A binder for this bacterial DUF4911 domain-containing protein faces a chemically mixed site, where helices and adjoining loops present aliphatic and aromatic side chains close to charged ones. The problem is to cover the nonpolar surface without burying polar groups that have no partner. All structures and binding effects here are computed rather than measured, and may be mistaken.

Target sequence: MIFKLIDDNKKVKMVKKYYKLKRKDISIIQFIIEGYEGMATVTTTDPRAAIIQVSIIPDFLSEIKNVINDLKNKYQMEEINYPEKQQQV

Starting nanobody, numbered sequentially along the chain: QVQLVESGGGSVQAGGSLRLSCAASGNISSINTMGWFRQGPGKEREGVASIVTRYDLTYYTDSVKGRFTISQDNAKNTIYLQMNSLKPEDTAMYFCAGAPRMVLPTRGPSRWDYWGRGTQVTVSS

This is the structural model for those sequences.
């Protein structure tokens, strides 16, 4: 499911941020970020390059930024510019 | 059955430092997150800092970030709050808290399951 600015059928617009990790860290970083109830979801955009998308509910943007800043002290995480992914086809 | 016991509170002049301790005992294997809350005179209890103990993951609320440091000694089942550059606004009863889940101190005290009795910190100008 994709969140967009259309709705009420309308979707909440999520804030999307992308990070390059070590491949071995994808699962733990996803578990940690999603472990904080209902603030963000993590999708692996490129598993071989270890690029993840973090989709953040806007009300929790500050909290998630701080969680990620702490994670950067323990894990190699590099914020990258990634164009919003093309939907397939 | 979890017990949390705080210590280290006291009085200090503005600009000074204090270190709080919170020792956990009982069924501590059920605790995933520990943290600190505070309640000043006439105010709601507010979160200060947390640590997810298994992963050593810390979080600070904006009012204390840069001045306070949460840490742990897992061998002693104890967390600490090092409080530097104290201000009169930091005057409060400080409570240790714990939860069986990963939880942030910004989500309010009702999201936390275990509580100590508190230790008073008073910062005079």
């Amino acid at each position: 499911m994709i969140f967009k600015l259309i709705d009420d059928n309308k979707k909440v617009k999520m804030v999307k941020k992308y990070y390059k990790l070590k491949r071995k860290d994808i699962s733990i970083i996803q578990f940690i970020i999603e472990g904080y109830e209902g603030m963000a979801t993590v999708t692996t955009t490129d598993p071989r390059a270890a690029i993840i998308q973090v989709s953040i509910i806007p009300d929790f943007l500050s909290e998630i930024k701080n969680v990620i800043n702490d994670l950067k002290n323990k894990y190699q995480m590099e914020e990258i510019n990634y164009p919003e992914k093309q939907q397939q086809v | 059955q979890v017990q949390l016991v705080e210590s280290g509170g006291g009085s200090v002049q503005a600009g000074g430092s204090l270190r709080l301790s919170c020792a956990a005992s009982g069924n501590i294997s059920s605790i995933n997150t520990m943290g600190w809350f505070r309640q000043g005179p006439g105010k709601e209890r507010e979160g200060v800092a947390s640590i997810v103990t298994r992963y050593d993951l810390t979080y600070y609320t904006d009012s204390v970030k840069g001045r306070f440091t949460i840490s742990q000694d897992n061998a002693k089942n104890t967390i600490y709050l090092q409080m530097n550059s104290l201000k009169p606004e930091d005057t409060a009863m400080y409570f240790c808290a714990g939860a069986p889940r990963m939880v942030l101190p910004t989500r309010g005290p009702s999201r936390w399951d275990y509580w100590g009795r508190g230790t008073q910190v008073t910062v005079s100008s």

The starting nanobody engages the target mainly through CDR2, which lies against the helices, and CDR3, which reaches the loops beside them. It serves as the first lead, and each variant is made from and compared with the current lead.

## Variant 1: M102Y/L104Y

M102Y/L104Y is predicted to destabilize the complex severely, and the lead is unchanged. In the lead's CDR3, Met102 rests on target Ile32, Gly35 and Tyr36, while Leu104 fits among target Tyr36, Met39, Glu63 and Val67. The variant yields no reliable binding geometry. Bulkier, hydroxyl-bearing rings may fit poorly, but neither mutation can be blamed individually.

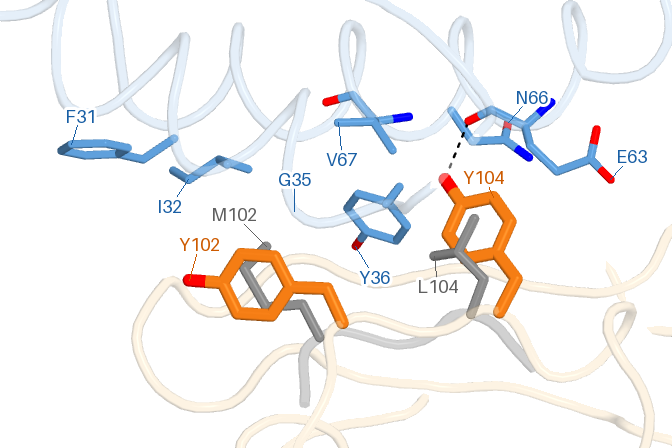
M102Y/L104Y near target Ile32, Gly35, Tyr36 and Val67, with old side chains gray, new ones orange and target residues blue. These views use one predicted model apiece and draw its polar contacts as dashes; the text follows the consensus of the predictions, so the two can differ.

## Variant 2: M102E

M102E ranks far lower and is discarded. The methionine's contacts with target Ile32, Gly35 and Tyr36 give way to an uncertain placement of the whole binder. Glutamate is similar in length, but its carboxylate would probably shed water against this largely nonpolar patch with little compensation.

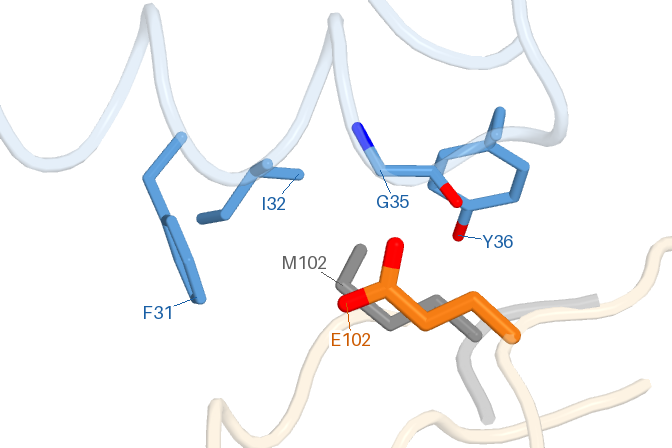
M102E beside target Phe31, Ile32, Gly35 and Tyr36.

## Variant 3: Y55F

With Y55F, the modelled interface improves, and this variant becomes the current lead. Tyr55 in CDR2 lies on target Ile28, Phe31 and Ile32; phenylalanine keeps Ile28 and Phe31. The contacts show no gain, so the benefit may come from removing a hydroxyl from hydrophobic surroundings.

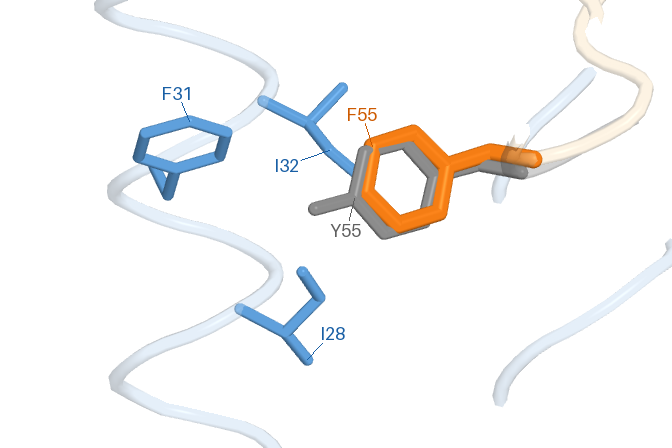
Y55F with target Ile28, Phe31 and Ile32.

## Variant 4: V52T/L57I

V52T/L57I is predicted to stabilize the complex and is carried forward. Both positions are in CDR2. Thr52, like the valine, only grazes target Tyr36. Leu57 touches target Ile32 and Lys74, whereas Ile57 meets Asp70, Leu71 and Lys74, and binder Tyr59 loses contact with target Val67. The branching of isoleucine may suit this helix face, although threonine's contribution cannot be separated.

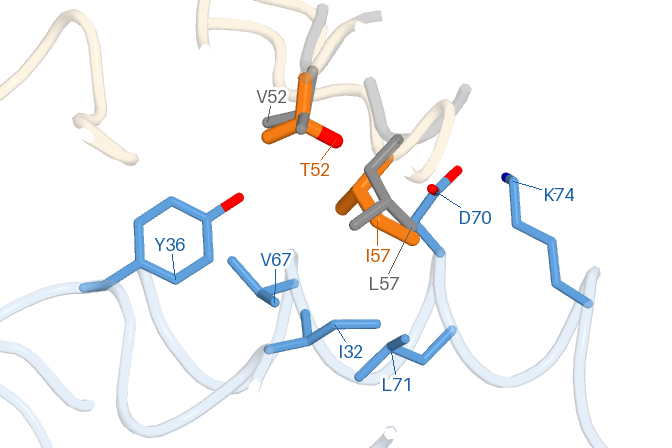
V52T/L57I with target Ile32, Tyr36, Asp70, Leu71 and Lys74.

## Variant 5: I28T

I28T leaves the ranking essentially unchanged and is not retained. This is the binder's own Ile28, in CDR1, and neither side chain makes a persistent contact with the target. A change in polarity away from the interface would be expected to matter little.

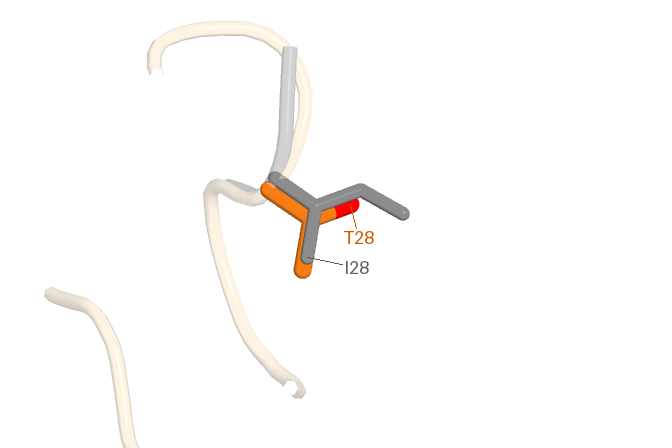
I28T, with no target residue near enough to draw.

## Variant 6: N32Q/T58P/L104F/T106D

N32Q/T58P/L104F/T106D ranks higher, and all four mutations enter the lead. Position 32 in CDR1 stays clear of the target. In CDR2, Thr58 hydrogen-bonds to target Asp70, whereas Pro58 makes a backbone hydrogen bond with target Asn66. Phe104 keeps leucine's partners, target Tyr36, Met39, Glu63 and Val67, with a broader surface. Asp106 in CDR3 replaces a hydrogen bond to target Glu63 with an apparently unfavorable pairing of negative charges.

Neighboring residues also adjust. Binder Arg54 reaches target Phe31, Arg107 bonds to the backbone of target Asp59, and Ile57 trades target Leu71 and Lys74 for Val67, while Phe55 leaves target Ile28. The gain belongs to the combination.

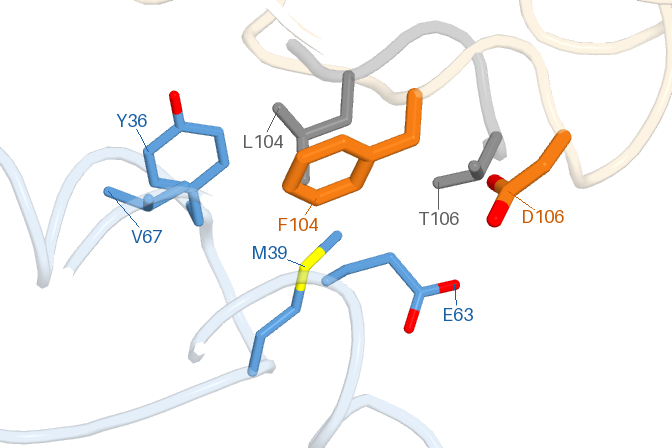
L104F and T106D with target Tyr36, Met39, Glu63 and Val67.

## Variant 7: P58A

The modelled interface deteriorates with P58A, so proline stays. The backbone hydrogen bond to target Asn66 disappears, and alanine merely brushes target Asp70. Proline's ring restricts the main chain and plausibly holds this part of CDR2 in position to bond.

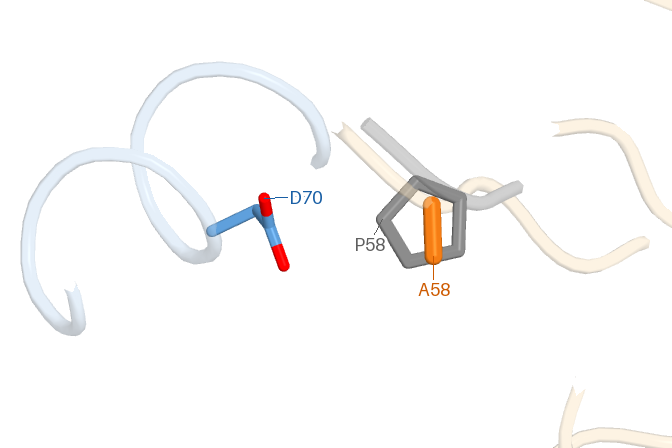
P58A beside target Asp70.

## Variant 8: D56E/I57M/Y59W/F104W

D56E/I57M/Y59W/F104W ranks far below the current lead and is dropped. In the lead, Asp56 makes a backbone hydrogen bond with target Lys74, Ile57 touches target Val67 and Asp70, Tyr59 lies along target Glu63 and Asn66, and Phe104 sits between target Tyr36 and Val67. No dependable complex emerges for the variant. Every replacement is longer or bulkier, so crowding is a possible cause, though its source is unresolved.

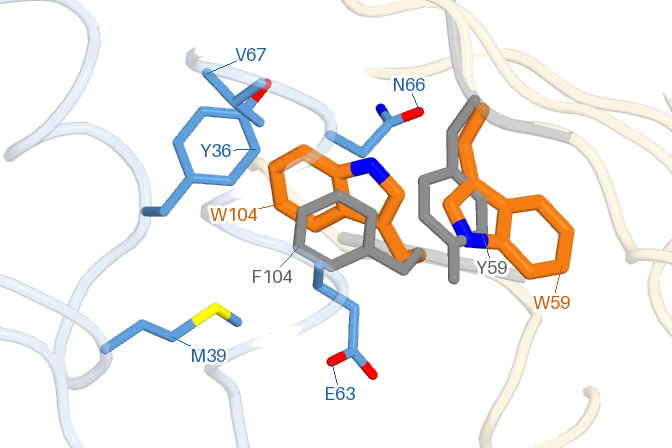
Y59W and F104W laid onto the earlier design's pose, with target Tyr36, Met39, Glu63, Asn66 and Val67.

## Variant 9: D106P

D106P is predicted to destabilize the complex greatly, and aspartate is kept. Proline removes the like charge beside target Glu63 but makes no lasting target contact, and binder Arg107 loses its salt bridge with target Asp59. Proline may distort the CDR3 backbone that presents this arginine. Relieving an apparent repulsion need not help if the loop pays for it.

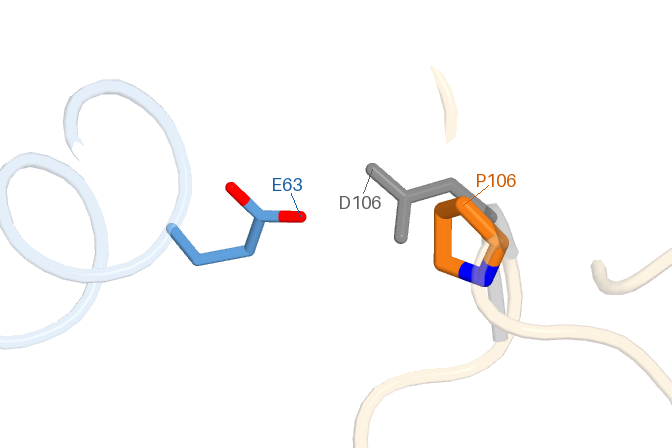
D106P near target Glu63.

## Variant 10: M102S

M102S ranks lower and is set aside. Serine still touches target Gly35 and Tyr36, as methionine does. Elsewhere, binder Phe55 regains target Ile28 and Arg54 loses target Phe31. A short polar side chain probably covers this patch less fully, even with the same partners.

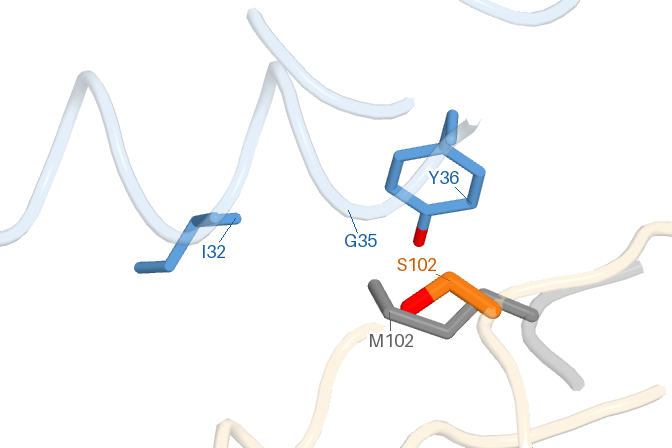
M102S with target Ile32, Gly35 and Tyr36.

## Variant 11: F104S

Under F104S the modelled interface deteriorates sharply, and the lead stands. Phenylalanine packs against target Tyr36, Met39, Glu63 and Val67, but serine only skims Tyr36 and Glu63. Binder Phe55 returns to target Ile28 and Ile57 shifts from target Val67 back to Leu71 and Lys74, while Arg54 loses target Phe31 and Arg107 its salt bridge with target Asp59. Such widespread change suggests that a large side chain at 104 seats both loops.

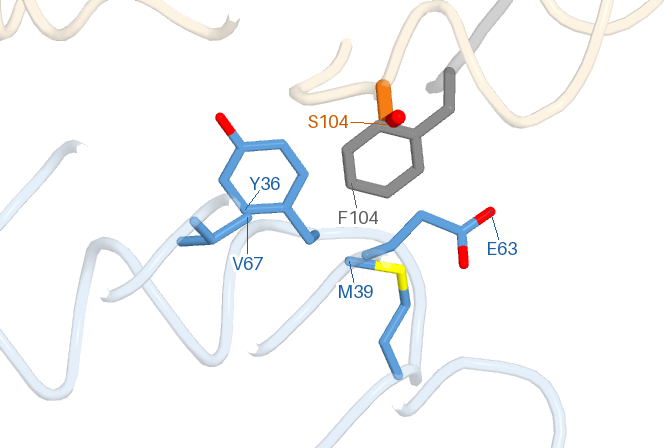
F104S among target Tyr36, Met39, Glu63 and Val67.

## Variant 12: W112F

W112F is predicted to stabilize the complex, giving a new lead. Neither ring at this CDR3 position touches the target consistently, yet binder Thr52 gains a hydrogen bond to target Tyr36. The effect is presumably indirect, perhaps through altered packing within the nanobody.

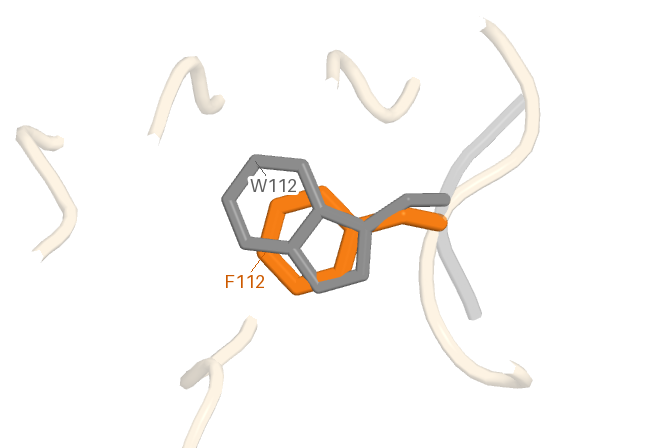
W112F, with no target residue close enough to show.

## Variant 13: T52N/P58L/Y59F/F104E

T52N/P58L/Y59F/F104E ranks much lower and goes no further. It alters the binder residues that hydrogen-bond to target Tyr36 (Thr52) and Asn66 (Pro58), the ring over target Glu63 and Asn66 (Tyr59), and Phe104. The resulting complex cannot be modelled with confidence. Glu104 is a reasonable suspect, since it would put a negative charge among nonpolar groups and next to target Glu63, but the other mutations may contribute.

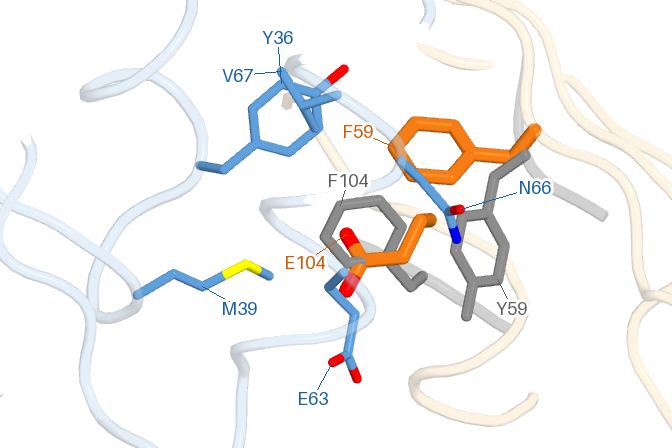
Y59F and F104E with target Tyr36, Met39, Glu63, Asn66 and Val67.

## Variant 14: F55Y/D56N

F55Y/D56N is predicted to destabilize the complex and is not adopted. Position 55 still lies on target Phe31 and Ile32, and both positions keep their backbone hydrogen bonds with target Lys74. However, binder Thr52 loses its bond to target Tyr36, and Arg54 leaves target Phe31. The result agrees with the earlier preference for phenylalanine, although removing a negative charge near Lys74 could also matter.

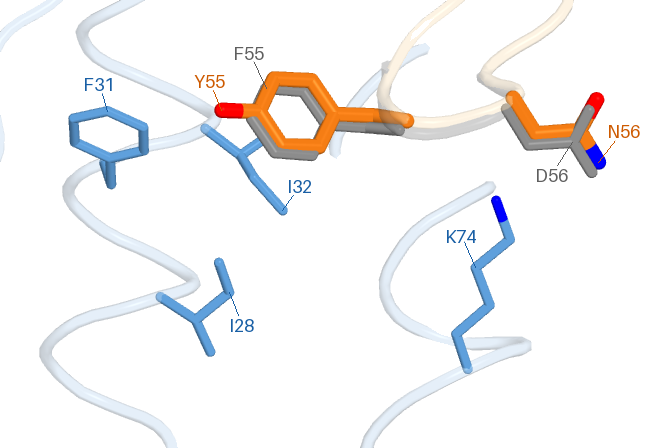
F55Y/D56N with target Ile28, Phe31, Ile32 and Lys74.

## Variant 15: F55I/Y59M

The modelled interface deteriorates drastically with F55I/Y59M, leaving the lead in place. Phe55 on target Phe31 and Ile32, and Tyr59 on target Glu63 and Asn66, both become aliphatic, and no well-defined binding mode remains. Hydrophobicity alone seems insufficient; at least one position may need a flat ring.

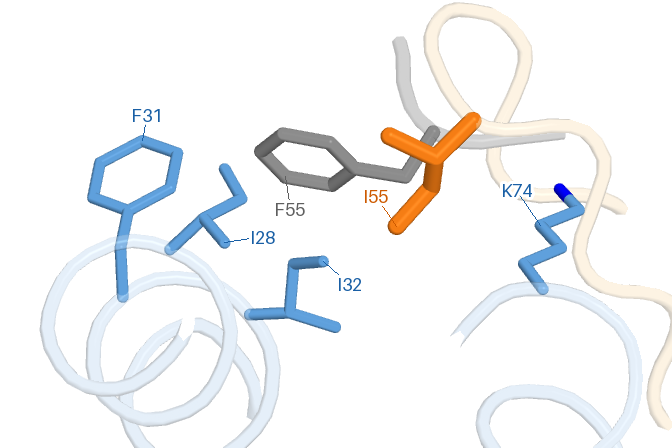
F55I with target Ile28, Phe31, Ile32 and Lys74.

## Variant 16: Y59S/R107Y

Y59S/R107Y falls far lower in the ranking and is abandoned. Ser59 keeps none of the tyrosine's contacts. Arg107 forms salt bridges with target Asp59 and Glu63 and bonds to the Asp59 backbone, whereas Tyr107 only packs against target Met39 and Phe60. The interactions of binder Thr52, Arg54 and Pro58 also vanish. Lost packing and lost charge pairing are both plausible causes.

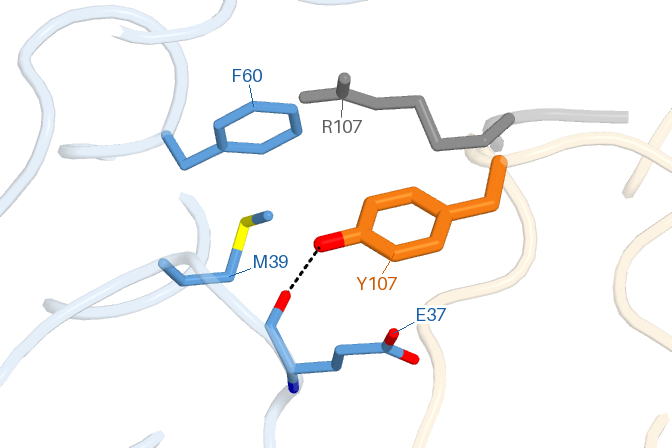
R107Y with target Glu37, Met39 and Phe60, the old binder laid onto the new pose.

## Variant 17: I28T

I28T, made this time in the current lead, again ranks about the same and is left out. Binder position 28 remains without a steady target partner, consistent with its earlier indifference.

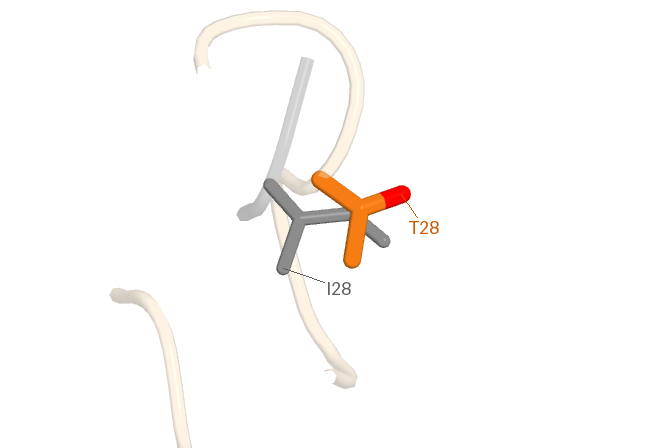
I28T, with no target residue within drawing range.

## The resulting design

The best design is variant 12, carrying N32Q/V52T/Y55F/L57I/T58P/L104F/T106D/W112F. It ranks far higher than the starting nanobody, and its interface is predicted with confidence.

Final sequence: QVQLVESGGGSVQAGGSLRLSCAASGNISSIQTMGWFRQGPGKEREGVASITTRFDIPYYTDSVKGRFTISQDNAKNTIYLQMNSLKPEDTAMYFCAGAPRMVFPDRGPSRFDYWGRGTQVTVSS

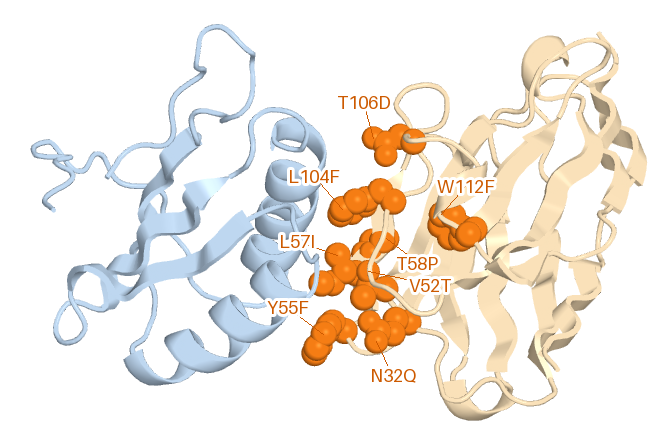
The final complex, with the target pale blue, the binder pale orange and side chains that differ from the start as orange spheres.

The predictions favor nonpolar side chains of suitable shape at the center of this site. Binder position 104 is best served by a large hydrophobe such as phenylalanine among target Tyr36, Met39, Glu63 and Val67. Methionine suits position 102 over target Gly35 and Tyr36, and phenylalanine suits position 55 on target Phe31 and Ile32. Binder Ile57 and Tyr59 cover the helix running from target Glu63 to Asp70, although neither is tested alone.

Around this core, the favored design has Pro58 to support the backbone bond with target Asn66, backbone bonds from positions 55 and 56 to target Lys74, Thr52 against target Tyr36, and a positive Arg107 between target Asp59 and Glu63. The smaller ring at 112 appears to help indirectly. The predictions argue against serine at 102 or 104, glutamate at 102, alanine at 58 and proline at 106, and against enlarging several contact residues or removing both CDR2 rings at once.